# Nanobody variants against orotidine 5'-phosphate decarboxylase

A phenylalanine near the end of the target chain stood out at this site, surrounded by side chains from two of the nanobody's loops. It belonged to a gammaproteobacterial protein of the orotidine 5'-phosphate decarboxylase / HUMPS family, possibly represented here by a single domain. Nothing was tested in the laboratory: all structures and changes in binding were computed predictions.

Target sequence: MSRPLLQLALDHSSLEAAQRDVTQLKDSVDIVEAGTILCLNEGLGAVKALREQCPDKIIVADWKVADAGETLAQQAFGAGANWMTIICAAPLATVEKGRAMAQRCGGEIRIELFG

Starting nanobody: QVQLVESGGGLVQPGGSLRLSCAASGFTYYSYSSYNMGWFRQAPGQGLEAVAAITYDGSRTYYADSVKGRFTISRDNSKNTLYLQMNSLRAEDTAVYYCAAELHPRFSGYQGLEYWGQGTLVTVSS

Structure prediction before any mutation:
């Protein structure tokens, strides 16, 4: 019987604050999520920094993508994310192109029903 | 293992109605009432389209513009069931309809659809 995965969601406004929490908690979780607020404040660098700090964890770029699925997926996975979020209301083409990029990069698209 | 099984599909004339059901079972750590639920559809040769979604407690809903006013999503947490009432059906509603579940982030801390049903075919034709 597999247990559910545990996620540390980092919704901080600064990378420094997020990384302090990661230092305390990374050994207790399976997933580290670069939250929407964090990524809007710190950009792609948040994903890169968390991948460097957590080489063995699942890294999520919680970007809640609604457009430009191919480009954003390429950037998220290139920065070290395993998963990127797309909101279910996104245009069909955005979801399809994001999934195609995920296949090429070895990443995964996670569809969110609500933001 | 969580399982989602859709039913209620079939052949219907334009302007008709159908009600789809999704029976959910196999929960272990979290119950059905912890999951946001959604309906998606895939027409022949098309990608997967979000149709409607409802939060774990039923407090919020989402509808694609193409179905607003015609489709109603609902859930009965006492029966572990999700519904889609489809009225005023049109030929473009022809598709395989899937239900899907995501554990609400308040319970797991992570997001994204985890479970999918096998689909039920809806054909709208004269």
């Amino acid at each position: 019987m597999s247990r559910p995965l545990l996620q540390l969601a980092l919704d901080h406004s600064s990378l420094e604050a997020a990384q302090r929490d990661v230092t305390q908690l990374k050994d207790s979780v399976d997933i580290v999520e670069a939250g929407t607020i964090l990524c809007l404040n710190e950009g792609l660098g948040a994903v890169k920094a968390l991948r460097e700090q957590c080489p063995d964890k699942i890294i999520v770029a919680d970007w809640k993508v609604a457009d430009a699925g191919e480009t954003l997926a390429q950037q998220a996975f290139g920065a070290g994310a395993n998963w990127m979020t797309i909101i279910c209301a996104a245009p069909l083409a955005t979801v399809e192109k994001g999934r195609a990029m995920a296949q090429r990069c070895g990443g995964e698209i996670r569809i969110e029903l609500f933001g | 293992q969580v399982q989602l099984v859709e039913s209620g599909g079939g052949l219907v004339q334009p302007g008709g109605s159908l009600r789809l059901s999704c029976a959910a079972s196999g929960f272990t750590y979290y119950s059905y009432s912890s999951y946001n639920m959604g309906w998606f559809r895939q027409a022949p040769g098309q990608g997967l389209e979000a149709v409607a979604a409802i939060t774990y407690d039923g407090s919020r809903t989402y509808y694609a513009d193409s179905v607003k006013g015609r489709f109603t999503i609902s859930r009965d947490n006492s029966k572990n069931t999700l519904y889609l009432q489809m009225n005023s059906l049109r030929a473009e509603d022809t598709a395989v309809y899937y239900c899907a579940a995501e554990l609400h982030p308040r319970f797991s801390g992570y997001q994204g659809l985890e479970y999918w049903g096998q689909g039920t075919l809806v054909t709208v034709s004269s």

Numbering is sequential along each chain and follows no antibody convention. Every edit was made in the nanobody, and each mutant was compared with the template, meaning the best design up to that point.

## 1. Positions 29, 55, 111 and 114

The mutant combined Y to S at position 29, T to R at position 55, Q to D at position 111 and E to V at position 114. It was predicted to diminish binding greatly.

In the template, binder Y29 lay against target S2, R3 and P4, and binder T55 touched target F114. Binder Q111, in CDR3, met target E112 and hydrogen-bonded through its backbone to target R110, while binder E114 had no steady partner. The mutant could not be placed reliably. Losing a ring or putting an acid beside target E112 may have hurt, but no edit could be blamed individually.

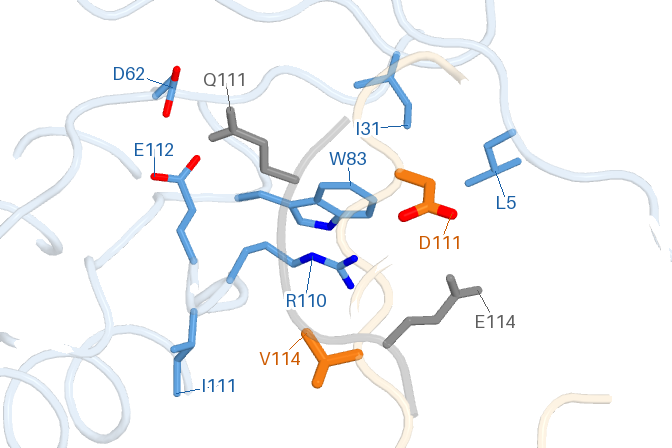
Q to D at position 111 and E to V at position 114, overlaid on the template's pose, with old side chains gray, new ones orange and target residues, including R110, I111 and E112, blue. Only one of the repeated predictions is pictured each time, with dashes for its possible hydrogen bonds; the text counts only contacts that most of the models share.

## 2. Position 62

Y to I at position 62 was predicted to diminish binding, so the tyrosine stayed. This CDR2 residue had rested on target loop residues C88 and A89. The mutant's placement was uncertain, but a branched aliphatic group may have covered the loop less well than a flat ring.

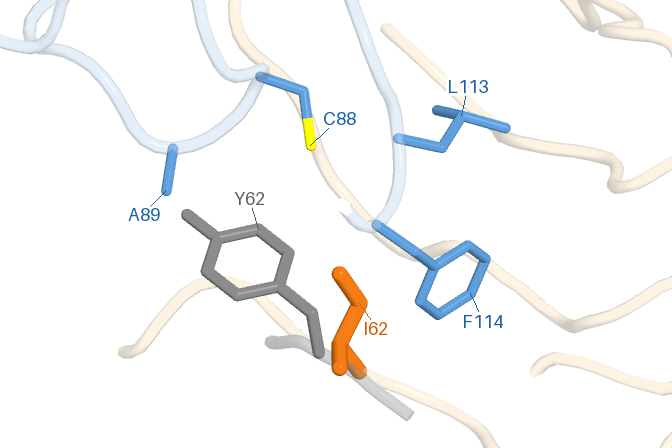
Y to I at position 62, with target C88, A89, L113 and F114.

## 3. Position 62

Y to R at position 62 was also predicted to diminish binding, and gave no dependable structure. With both a hydrophobic and a charged replacement falling behind, target C88 and A89 seemed to prefer the aromatic ring.

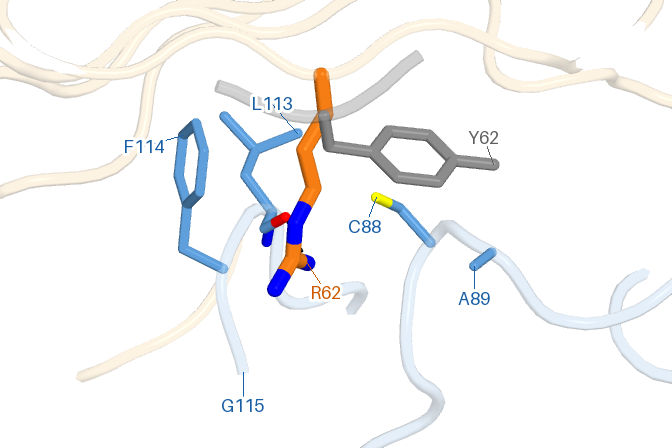
Y to R at position 62, beside target C88, A89 and F114.

## 4. Positions 30, 62, 111 and 112

Y to D at position 30, Y to A at position 62, Q to L at position 111 and G to P at position 112 came together. The set was predicted to diminish binding sharply.

Binder Y30 had contacted target P4, and binder G112 had only grazed target R110 and I111. The new contacts were unresolved. Removing two interface tyrosines, or stiffening CDR3 where it had a flexible glycine, could have contributed.

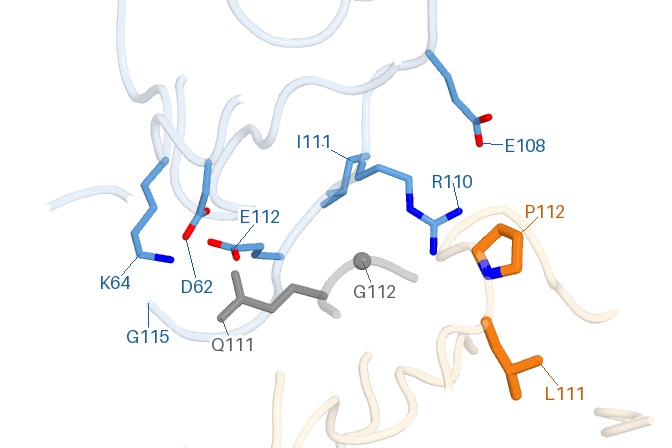
Q to L at position 111 and G to P at position 112, overlaid on the template's pose near target R110, I111 and E112.

## 5. Positions 38, 53, 60 and 111

This mutant carried G to L at position 38, A to V at position 53, R to L at position 60 and Q to Y at position 111. Predicted binding was greatly diminished, and the starting design remained the template.

Binder A53 had sat against target L113 and F114, while binder G38 and R60 had brushed L113 and F114 respectively. Larger side chains at 38 and 53 may have crowded this hydrophobic patch, although no reliable structure or single edit tested that idea.

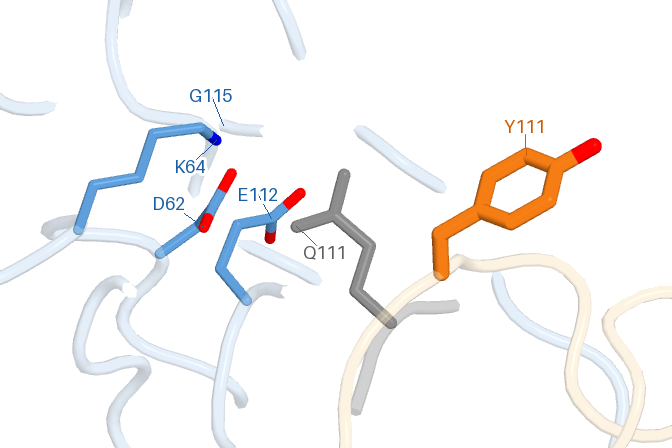
Q to Y at position 111, with target D62, K64 and E112.

## 6. Position 113

L to I at position 113 was predicted to boost binding, and this mutant became the template.

Both residues formed a backbone-to-backbone hydrogen bond with I111, on a target strand, and nestled against target I111 and L113. The visible gain lay elsewhere, as binder framework residue F40 now reached target I111. Isoleucine branches nearer the backbone and favors extended conformations, which may have improved the fit along the strand.

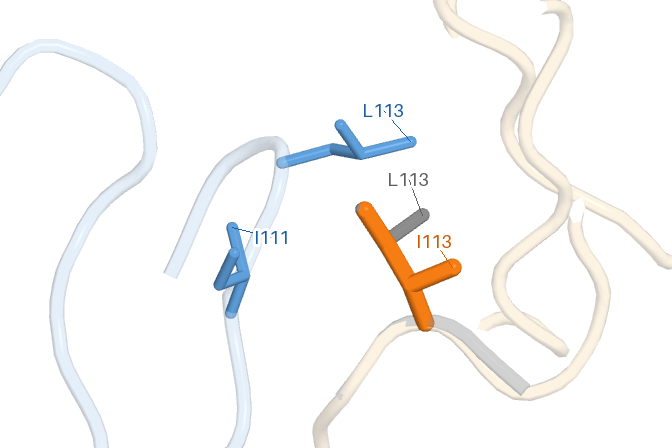
L to I at position 113, against target I111 and L113.

## 7. Position 113

With I to F at position 113, predicted binding diminished steeply. The isoleucine had combined a backbone hydrogen bond with hydrophobic contact, whereas the mutant had no trustworthy placement. A rigid ring was perhaps too bulky to let the backbones meet.

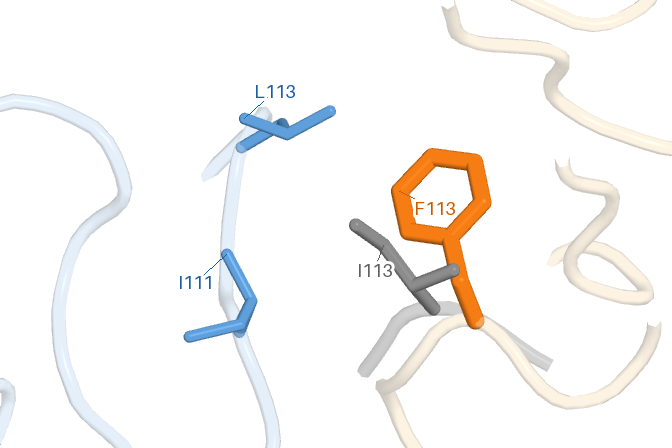
I to F at position 113, with target I111 and L113.

## 8. Position 113

I to Y at position 113 was predicted to diminish binding greatly, and isoleucine was retained. The new contacts were again uncertain. Since phenylalanine had also fared poorly, the ring's bulk beside target I111 and L113 was a likelier cause than the hydroxyl.

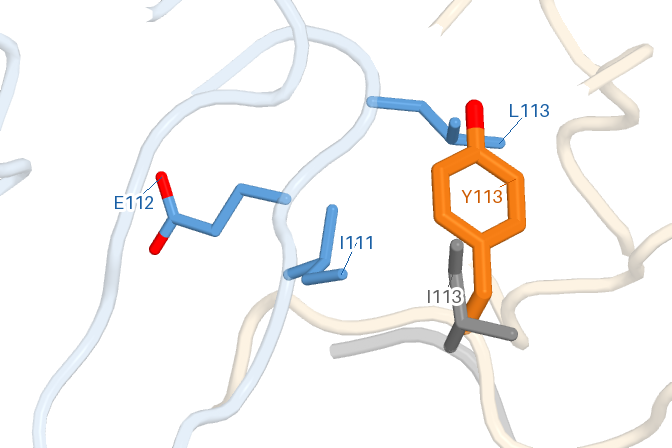
I to Y at position 113, overlaid on the template's pose beside target I111, E112 and L113.

## 9. Position 111

Q to P at position 111 was predicted to boost binding and was carried forward.

In this template, the glutamine had hydrogen-bonded to target E33 and D62. Proline gave up those bonds, kept the contact with target E112 and the backbone bond to target R110, and added contact with target T85. That packing, along with a ring that restricts loop motion, may have outweighed the lost bonds.

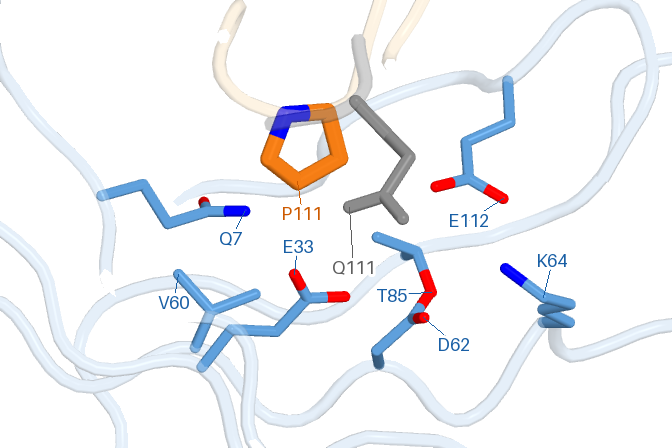
Q to P at position 111, among target E33, D62, T85 and E112.

## 10. Position 105

P to R at position 105 brought a predicted boost in binding and entered the template.

The CDR3 proline had made no lasting contact. Arginine formed salt bridges with target E33, D62 and E112. It also approached the positive charge of target K64, but attraction to the acidic cluster apparently exceeded that repulsion.

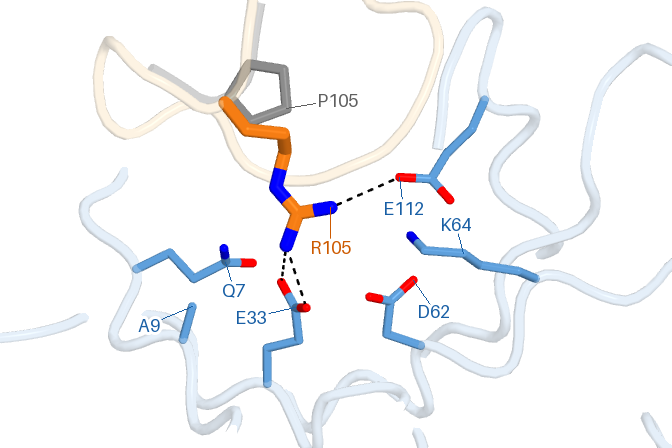
P to R at position 105, with target E33, D62, K64 and E112.

## 11. Position 111

P to D at position 111 was predicted to diminish binding, so proline stayed.

Aspartate preserved the backbone bond to target R110 and the contact with target T85, and gained a hydrogen bond to target Q7. However, it put a negative charge near target E33, D62 and E112. Repulsion probably cost more than the new bond returned.

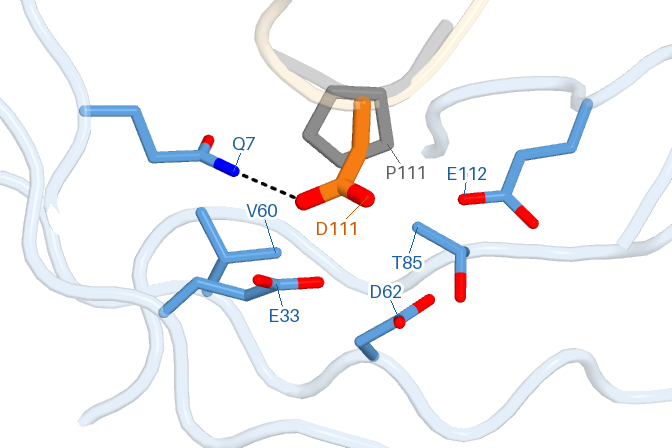
P to D at position 111, near target Q7, E33, D62 and E112.

## 12. Positions 38, 53, 54 and 105

The edits were G to P at position 38, A to V at position 53, I to P at position 54 and R to N at position 105. Together they were predicted to diminish binding severely.

No credible complex emerged. Neutral asparagine could not replace the salt bridges of binder R105, and the prolines may have distorted the binder's backbone near target L113 and F114. These effects could not be separated.

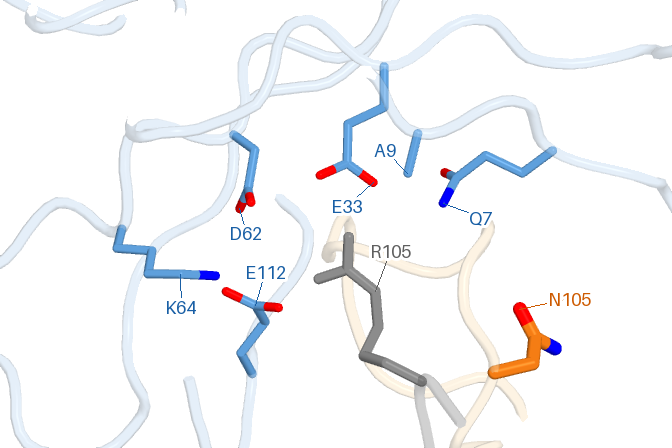
R to N at position 105, overlaid on the template's pose with target E33, D62 and E112.

## 13. Position 36

N to F at position 36 was predicted to diminish binding by a wide margin. The CDR1 asparagine had leaned on target F114. Two aromatic rings can stack when space allows, but this mutant could not be positioned with confidence, possibly because room was lacking.

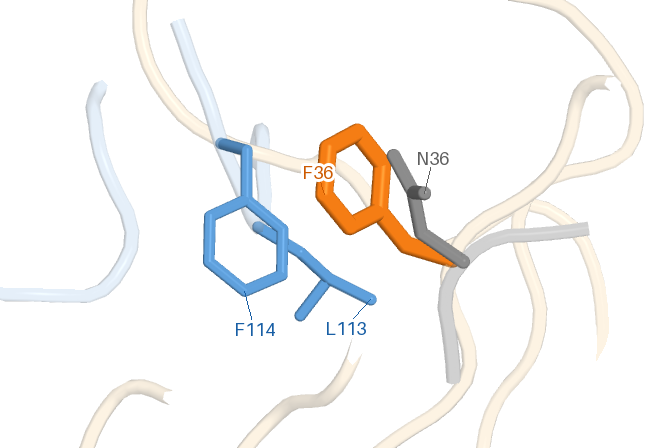
N to F at position 36, overlaid on the template's pose beside target L113 and F114.

## 14. Position 113

After I to W at position 113, predicted binding was greatly diminished, and the template was unchanged. Although the mutant's contacts were unresolved, all three aromatic replacements now suggested limited space against target I111 and L113.

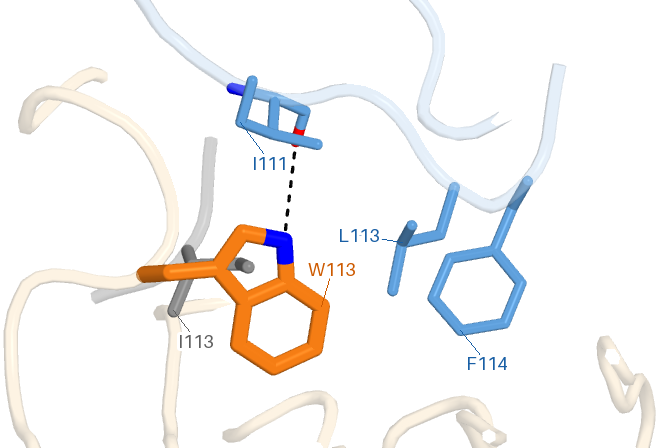
I to W at position 113, with target I111, L113 and F114.

## 15. Positions 29, 60, 110 and 113

The mutant combined Y to F at position 29, R to E at position 60, Y to V at position 110 and I to V at position 113. It was predicted to boost binding, and all four edits were kept.

Binder F29 still met target R3 and P4, and binder E60 still touched target F114. Binder V110 retained target Q7 and W83 but lost L5 and I31. Binder V113 kept the backbone bond to target I111, though it packed only against target L113.

Elsewhere, binder E102 gained a hydrogen bond to the backbone of target F114, binder P111 reached target E33, and the backbone of binder G112 bonded to target R110. Target E112 lost its contact with binder E102 and its salt bridge with binder R105. Smaller side chains may have let CDR3 settle differently, but no single edit could be credited.

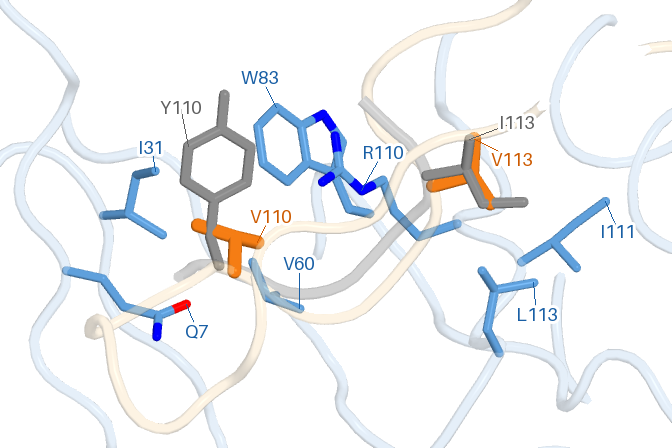
Y to V at position 110 and I to V at position 113, with target Q7, W83, I111 and L113.

## What the target asked of a binder

Mutant 15 ranked best overall, with predicted binding far above that of the start. It differed from the start by F29, E60, R105, V110, P111 and V113.

Final nanobody: QVQLVESGGGLVQPGGSLRLSCAASGFTFYSYSSYNMGWFRQAPGQGLEAVAAITYDGSETYYADSVKGRFTISRDNSKNTLYLQMNSLRAEDTAVYYCAAELHRRFSGVPGVEYWGQGTLVTVSS

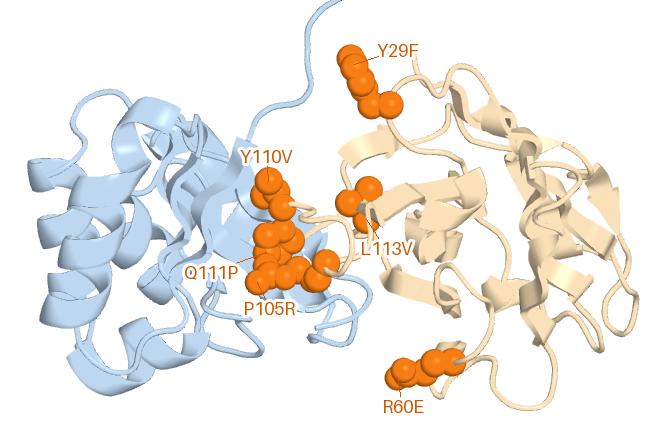
The whole final complex, with the target pale blue, the binder pale orange and side chains differing from the start as orange spheres.

The predictions favored a compact, branched aliphatic residue at binder position 113, with its backbone bonded to target I111. Near the target's acidic cluster, they favored arginine at 105 and proline at 111. They also favored keeping tyrosine at 62 against target C88 and A89. Around target L113 and F114, the best design retained the binder's small N36, G38, A53 and T55, although only position 36 was edited alone.

The predictions argued against aromatic rings at binder position 113, phenylalanine at 36, aspartate at 111, and isoleucine or arginine at 62.